Designing an antibody Fv against UPF0235 protein D7I04_01665

The target is the archaeal UPF0235 protein D7I04_01665, or possibly one domain of it. Its sequence: MSHRWLVESGDDVLIFIHMLPNSSKKSIFGVDKWRDRLKVSVLSPPISGQANMELVELISSWASVKKKNVVIEKGHKTQQKTVRIKNIKYEHIFQLIGE

The starting antibody Fv: VH: EVQLQQSGVELVRAGSSVKMSCKASGYTFTSYRLNWVKQRPGQGLEWIGYNQPGFDGIAYNEKFKGKTTLTVDKSSSTAYMQLRSLTSEDSAVYFCARNGQDGTVLAWAYWGQGTTLTVSS VL: DIQMTQIPSSLSASLGDRVSISCRASQDGSIRLNWYQQKPDGTIKLLIYFANKLHSGVPSRFSGSGSGTDYSLTISNLEQEDIATYFCQQMRHNKYTFGGGTKLEIK

Computed backbone of the complex, before any changes:
Amino acid sequence: MSHRWLVESGDDVLIFIHMLPNSSKKSIFGVDKWRDRLKVSVLSPPISGQANMELVELISSWASVKKKNVVIEKGHKTQQKTVRIKNIKYEHIFQLIGE
Amino acid sequence: EVQLQQSGVELVRAGSSVKMSCKASGYTFTSYRLNWVKQRPGQGLEWIGYNQPGFDGIAYNEKFKGKTTLTVDKSSSTAYMQLRSLTSEDSAVYFCARNGQDGTVLAWAYWGQGTTLTVSS
Amino acid sequence: DIQMTQIPSSLSASLGDRVSISCRASQDGSIRLNWYQQKPDGTIKLLIYFANKLHSGVPSRFSGSGSGTDYSLTISNLEQEDIATYFCQQMRHNKYTFGGGTKLEIK
């Protein structure tokens, strides 16, 4: 099963994220229905990959997975990110979001 | 070694409030959820809610929203649960528990020892 | 909310026996089911996650099975240290529900 913000990819999952850099708080707001993406804020500015590194850390913390298994696959220079979590089931991630 | 050390036994009067703690060690405090659970004598376990200290992540069981406040202090790696307007129904053992990593992310791999709360008339 | 019905509520068995504990969810779906052991001193440990996966360090005489709404924990070759109360737990969309527990005693 997949939703537009979360899809299976072999043994991995892909998460489609709308990232808000340079925010006052680090948070996961749930699914942005307008963009059909997981809405995430980070503290770091979008400079020299700082926001990308914080996003990877935040997602690894949220999913309780090793940071090395969280990779930005697309959108390195945009707010629209595609993040892969290696070797985890769709159901593990899907259940971390409230209904 | 991951450890969750909970605060000691509480004996309090009905109508008052209590705040108990769960001090974490042996892991990066901001990387995991801390759940809270209630166990009344001779009864099962009820999930209260969790904090995720690494971001503004908090969830409550709807049953407990008006009863409990869950907070964290990142500088001391300590989670707190405050219970208000205490009644005898709040007399229980309360546990904190941390989720696992990777394949055990949806399970609770580490548990505190519990805090016993007794509410007296 | 999902309710978990756990049967039996108590159980008495002999050393070396095989026992099974049943856990039923009130509805099926994207259910993740875990089993925990609570020793007489109150300490709680994870035994089984994702219905049938054995947690690190748990003896192989413990096993989990089931799907949908019906799950079981089986303990083979019972040992004295298995005296405990066993709980199933289900997680769905960031919410957790526990079964009522099964108190196991060795006669």

The site takes in the target's helical residues around Trp62 and His92, the loop from Ser64 to Lys66, the segment around Lys26 and the tail ending at Glu99. Numbering is sequential along each chain, and antibody residues are marked VH or VL. Every structure and binding outcome here is computed rather than measured.

Q: What does VH D56G do in CDR-H2?

A: It comes out far behind the starting design in the prediction. VH Asp56 rests against target Lys25 and shares a backbone hydrogen bond with Lys26. With glycine, the complex cannot be modelled reliably, perhaps because the loop loosens and loses a negative charge near those lysines.

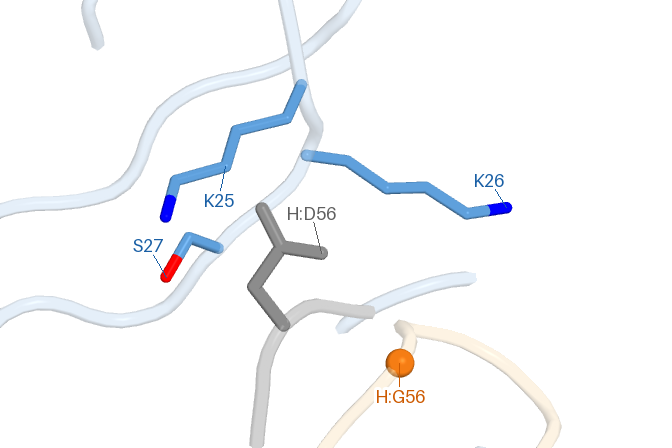
VH D56G near target Lys25 and Lys26, with the old side chain gray, the new one orange and target residues blue. Only one of the repeated predictions is pictured each time, with dashes for its possible hydrogen bonds; the text goes by what most predictions agree on, which may be fewer bonds.

Q: How does VH L106Q fare in CDR-H3?

A: This mutant underperforms badly in silico. VH Leu106 lies against target His92 and Gln95, whereas glutamine yields no dependable binding arrangement. A polar amide may be a poor substitute for leucine's nonpolar surface.

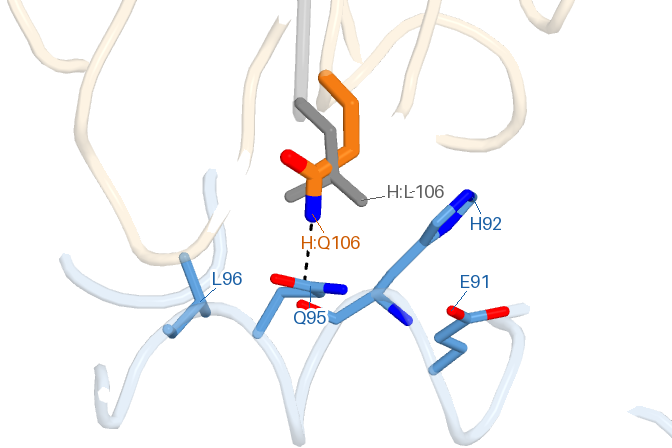
VH L106Q beside target His92 and Gln95.

Q: What about VL N94D in CDR-L3?

A: The prediction puts it far behind. VL Asn94 shares a backbone hydrogen bond with target Gln95, touches Leu96 and hydrogen-bonds to the Leu96 backbone. Aspartate leaves the docking uncertain, possibly because its side chain cannot donate a hydrogen bond.

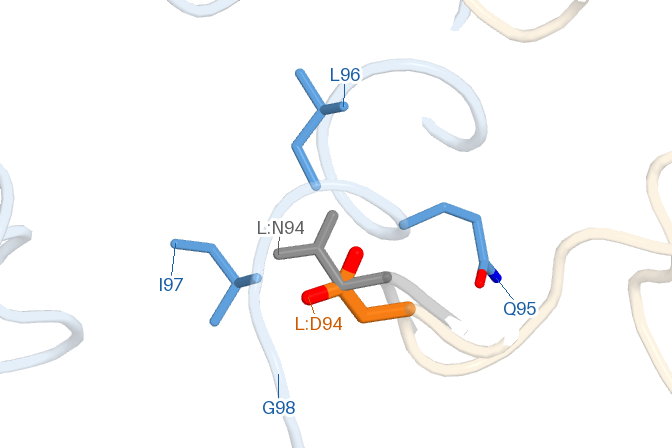
VL N94D, overlaid on the earlier design's pose, near target Gln95 and Leu96.

Q: What follows from VH G103N in CDR-H3?

A: It comes out far ahead in the prediction and becomes the running best. Glycine only grazes target His92, while asparagine both leans on it and hydrogen-bonds to it, which probably explains the gain.

The surrounding interface shifts too. VH Phe55 reaches target Leu58 and VL Arg32 reaches Gln95, while hydrogen bonds from VH Thr30 and Gln52 to target Ser61, and from VH Asp56 to Lys26, are lost.

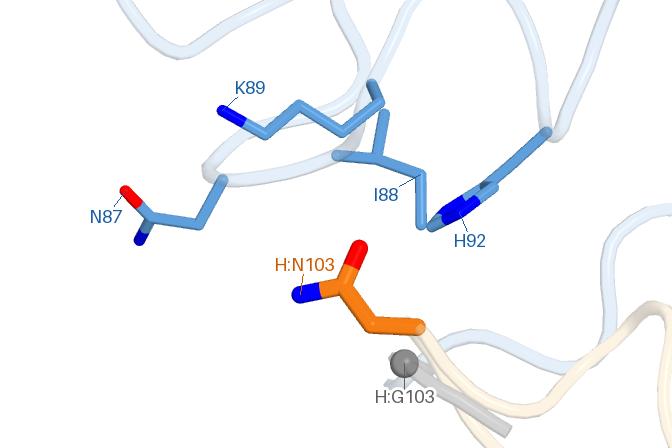
VH G103N with target Ile88, Lys89 and His92.

Q: With VH Asn103 in place, how does VH L106V do?

A: It trails the running best by a wide margin in silico. Leucine's contacts with target His92 and Gln95 give way to an unreliable model. Valine is also nonpolar but shorter, so reach and shape seem to matter as well.

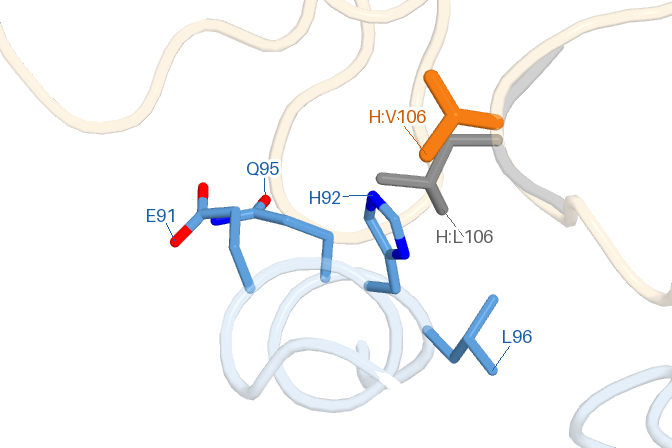
VH L106V, overlaid on the earlier design's pose, near target His92 and Gln95.

Q: What is the effect of VH R33F in CDR-H1?

A: The mutant comes out behind in the prediction. VH Arg33 hydrogen-bonds to the backbone of target Trp62, which phenylalanine's ring cannot do, and the ring settles against Leu96 instead.

VH Phe55 trades target Lys26 for Ser61, and VH Gln101 and Asp102 gain contacts with Val65 and Lys66, respectively. However, the hydrogen bond from VH Gln52 to the Ser61 backbone disappears, as does the salt bridge from VL Arg92 to target Glu99. The polar losses apparently outweigh the gains.

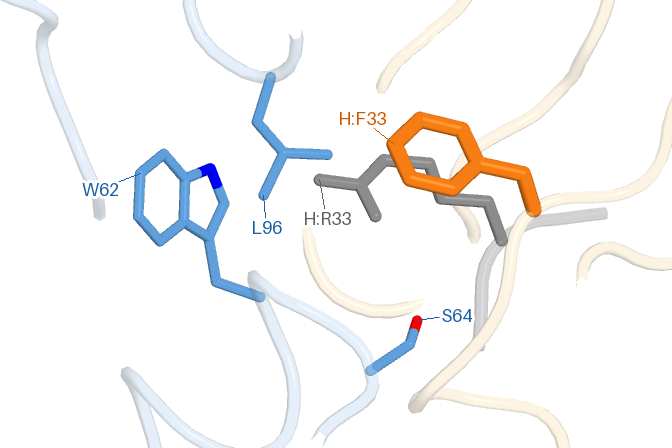
VH R33F among target Trp62, Ser64 and Leu96.

Q: Where does VL F50W, in CDR-L2, land?

A: It comes out about level in the prediction and is not kept. VL Phe50 has no consistent target contact in the running best, while the larger tryptophan touches Glu91 and His92. The extra contact brings no evident benefit.

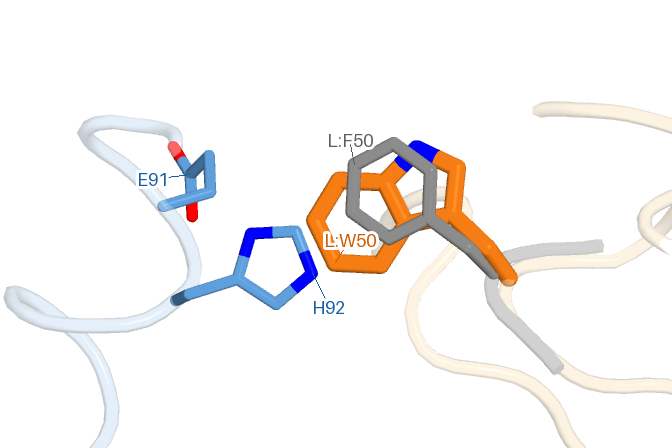
VL F50W beside target Glu91 and His92.

Q: How does VH Y32D perform in CDR-H1?

A: It underperforms heavily in silico. VH Tyr32 rests against target Ser64, and with aspartate no trustworthy complex emerges. A short, charged side chain probably cannot replace the ring's broad surface.

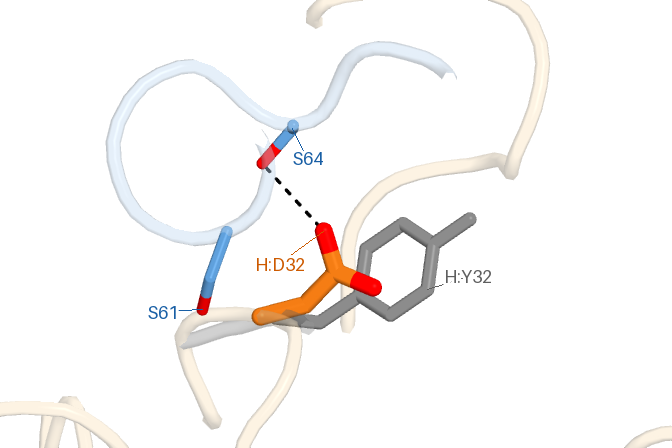
VH Y32D near target Ser61 and Ser64.

Q: And VH L106Y?

A: The prediction places it far behind. Tyrosine, perhaps too bulky for leucine's place against target His92 and Gln95, leaves the binding arrangement unresolved. With polar, smaller and larger replacements all losing, a close fit seems to be required.

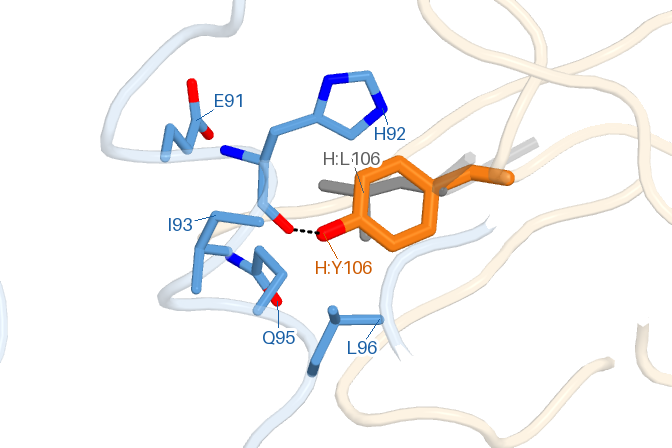
VH L106Y with target His92, Gln95 and Leu96.

Q: What happens with VH D102Y in CDR-H3?

A: This mutant falls far behind in silico. VH Asp102 shares a backbone hydrogen bond with target Ser64, and the tyrosine version cannot be placed with confidence. Tyrosine has the same backbone groups, so aspartate's side chain may matter for loop shape or for its charge near target Lys66.

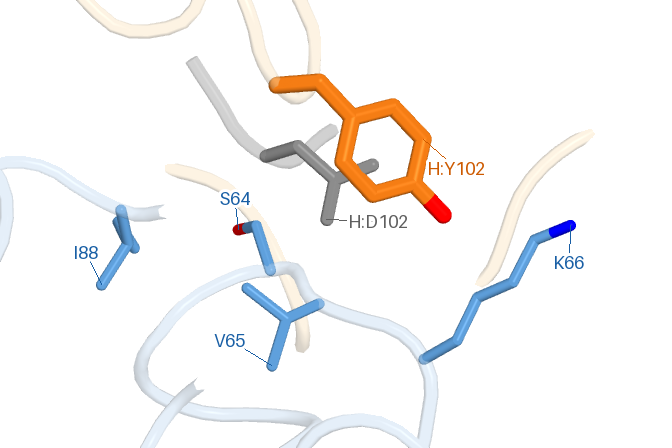
VH D102Y near target Ser64, Val65 and Lys66.

Q: How does VL M91A fare in CDR-L3?

A: It outperforms the running best in silico and takes its place. VL Met91 presses against target Gln95, which alanine scarcely reaches. Meanwhile VH Gln101 gains contact with target Lys66, and VH Asn103 touches Ile88 and hydrogen-bonds to the Lys89 backbone. Removing bulk may let CDR-H3 settle more closely onto the target.

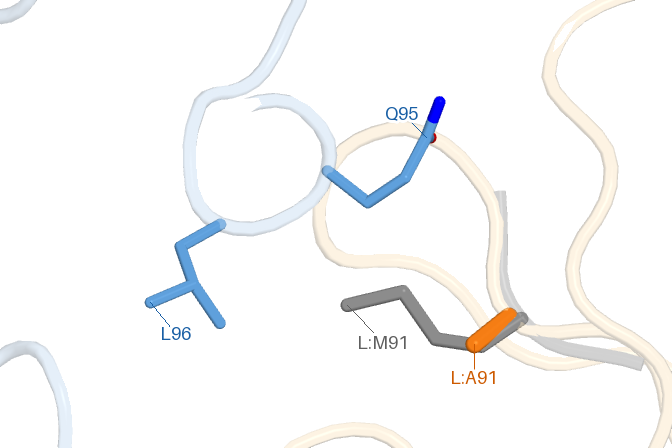
VL M91A beside target Gln95 and Leu96.

Q: What does VL F50W do alongside VL Ala91?

A: It again finishes about even in the prediction. VL Phe50 now touches target Glu91 and His92 itself, and tryptophan does the same, while VH Asn103 loses touch with Ile88. Either ring seems adequate, and phenylalanine stays.

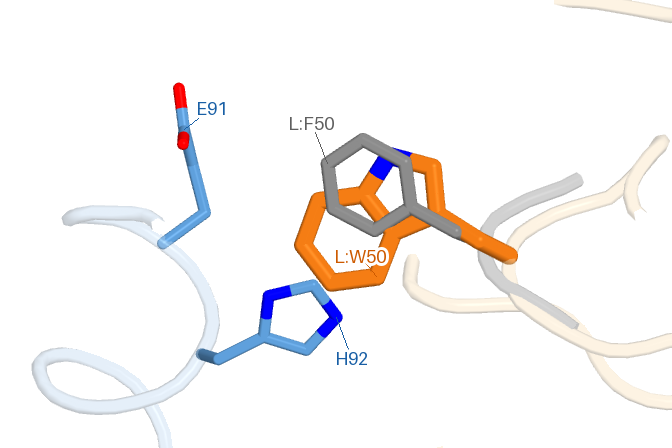
VL F50W next to target Glu91 and His92.

Q: What does VL N94D do in this background?

A: This time it comes out roughly level in the prediction, and is not carried forward. Both residues touch target Leu96 and share a backbone hydrogen bond with Gln95. VL Asn94 no longer hydrogen-bonds to the Leu96 backbone in the running best, which may be why a change that was so costly earlier is now tolerated.

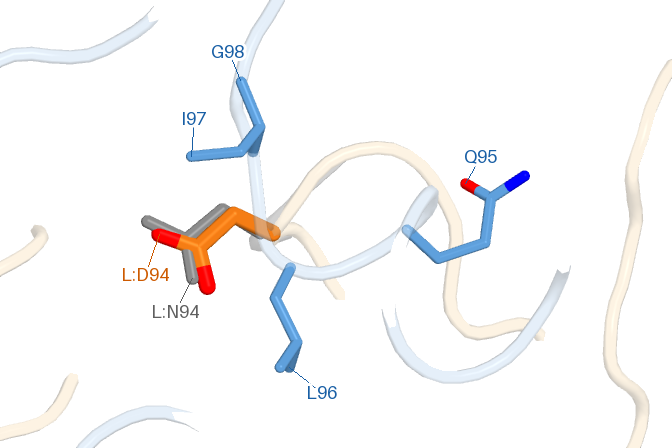
VL N94D near target Gln95 and Leu96.

Q: What comes of VH Q101I in CDR-H3?

A: It underperforms by a large margin in silico. VH Gln101 lies along target Lys66, but isoleucine gives no reliable complex. A branched hydrocarbon may suit this charged neighbor less well than a flexible, polar side chain.

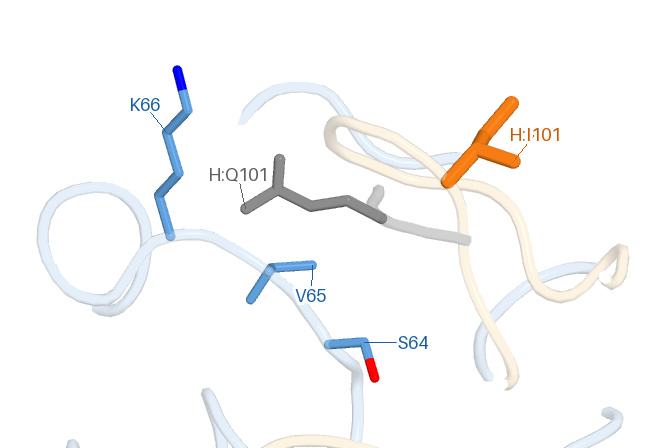
VH Q101I, overlaid on the earlier design's pose, near target Ser64 and Lys66.

Q: How about VH D102G?

A: It comes out far behind in the prediction. The backbone hydrogen bond with target Ser64 survives, but VH Asn103 loses Ile88, VL Phe50 loses Glu91, and the salt bridge from VL Arg92 to Glu99 breaks. Together with the tyrosine result, this suggests that aspartate's side chain helps position the loop and its neighbors.

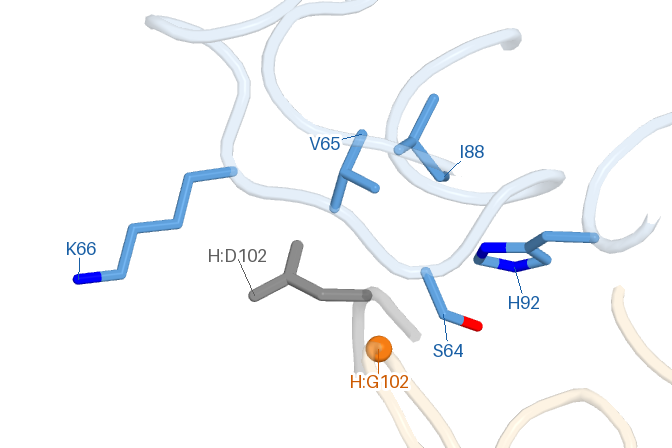
VH D102G with target Ser64, Lys66 and Ile88.

Q: What is the result of VH Q101L?

A: The mutant lags far behind in silico. In place of glutamine's contact with target Lys66 there is only an uncertain model. Leucine branches differently from isoleucine yet also loses, which points to the missing amide as a likely cause.

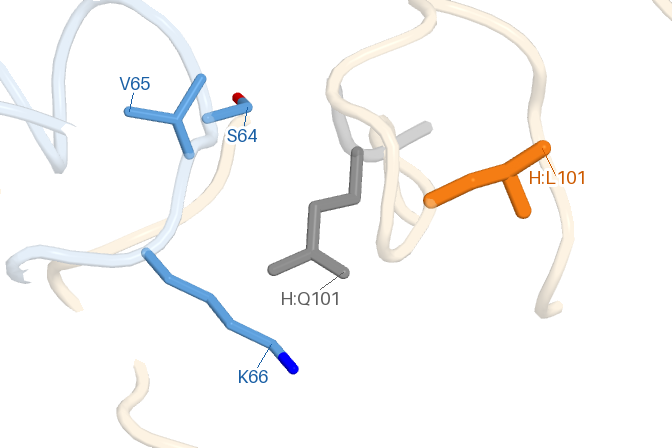
VH Q101L near target Val65 and Lys66.

Q: What does VL H93R do in CDR-L3?

A: It runs about even in the prediction and is not adopted. Like histidine, arginine lies against target Phe94, Gly98 and Glu99 and hydrogen-bonds to Gln95 and the Ile97 backbone. It gives up a backbone-to-backbone bond with Gln95 and adds a bond to the Gly98 backbone, an apparently even trade.

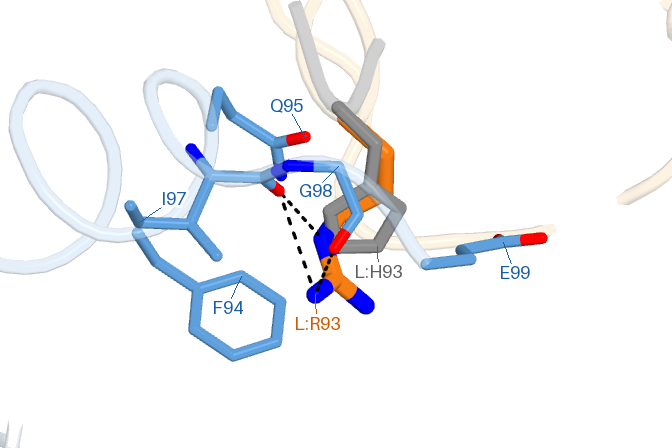
VL H93R among target Phe94, Gln95, Ile97, Gly98 and Glu99.

The best design overall is VH G103N + VL M91A, which far outperforms the start in silico and has a confidently predicted interface: VH: EVQLQQSGVELVRAGSSVKMSCKASGYTFTSYRLNWVKQRPGQGLEWIGYNQPGFDGIAYNEKFKGKTTLTVDKSSSTAYMQLRSLTSEDSAVYFCARNGQDNTVLAWAYWGQGTTLTVSS VL: DIQMTQIPSSLSASLGDRVSISCRASQDGSIRLNWYQQKPDGTIKLLIYFANKLHSGVPSRFSGSGSGTDYSLTISNLEQEDIATYFCQQARHNKYTFGGGTKLEIK

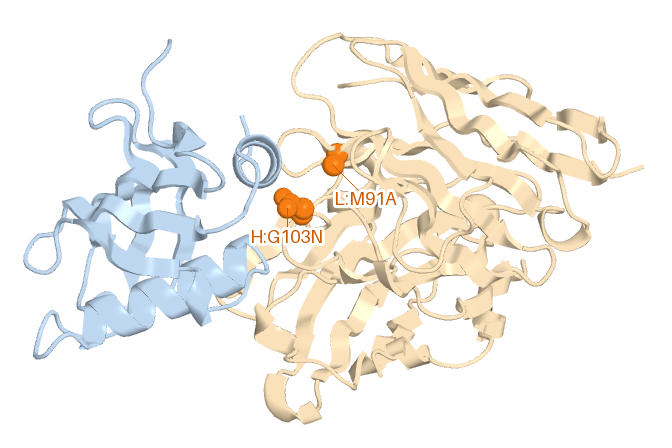
The final complex, with the target pale blue, the binder pale orange and side chains that differ from the start as orange spheres.

Around target His92 and Gln95, the predictions favor a hydrogen-bonding asparagine at VH 103, a closely fitting leucine at VH 106 and a small alanine at VL 91. Along target Trp62 to Lys66, they favor the hydrogen bond donor VH Arg33, the aromatic VH Tyr32, the polar VH Gln101 and the acidic VH Asp102. VH Phe55 covers target Leu58 and Trp62, and VL Arg32 and Arg92 pair with Glu91 and Glu99, although these positions are untested.

There is latitude for phenylalanine or tryptophan at VL 50, histidine or arginine at VL 93 and, only in the improved background, aspartate at VL 94. The predictions argue against glycine at VH 56 or 102, tyrosine at VH 102, aspartate at VH 32, phenylalanine at VH 33, branched nonpolar side chains at VH 101, and departures from leucine's size or character at VH 106.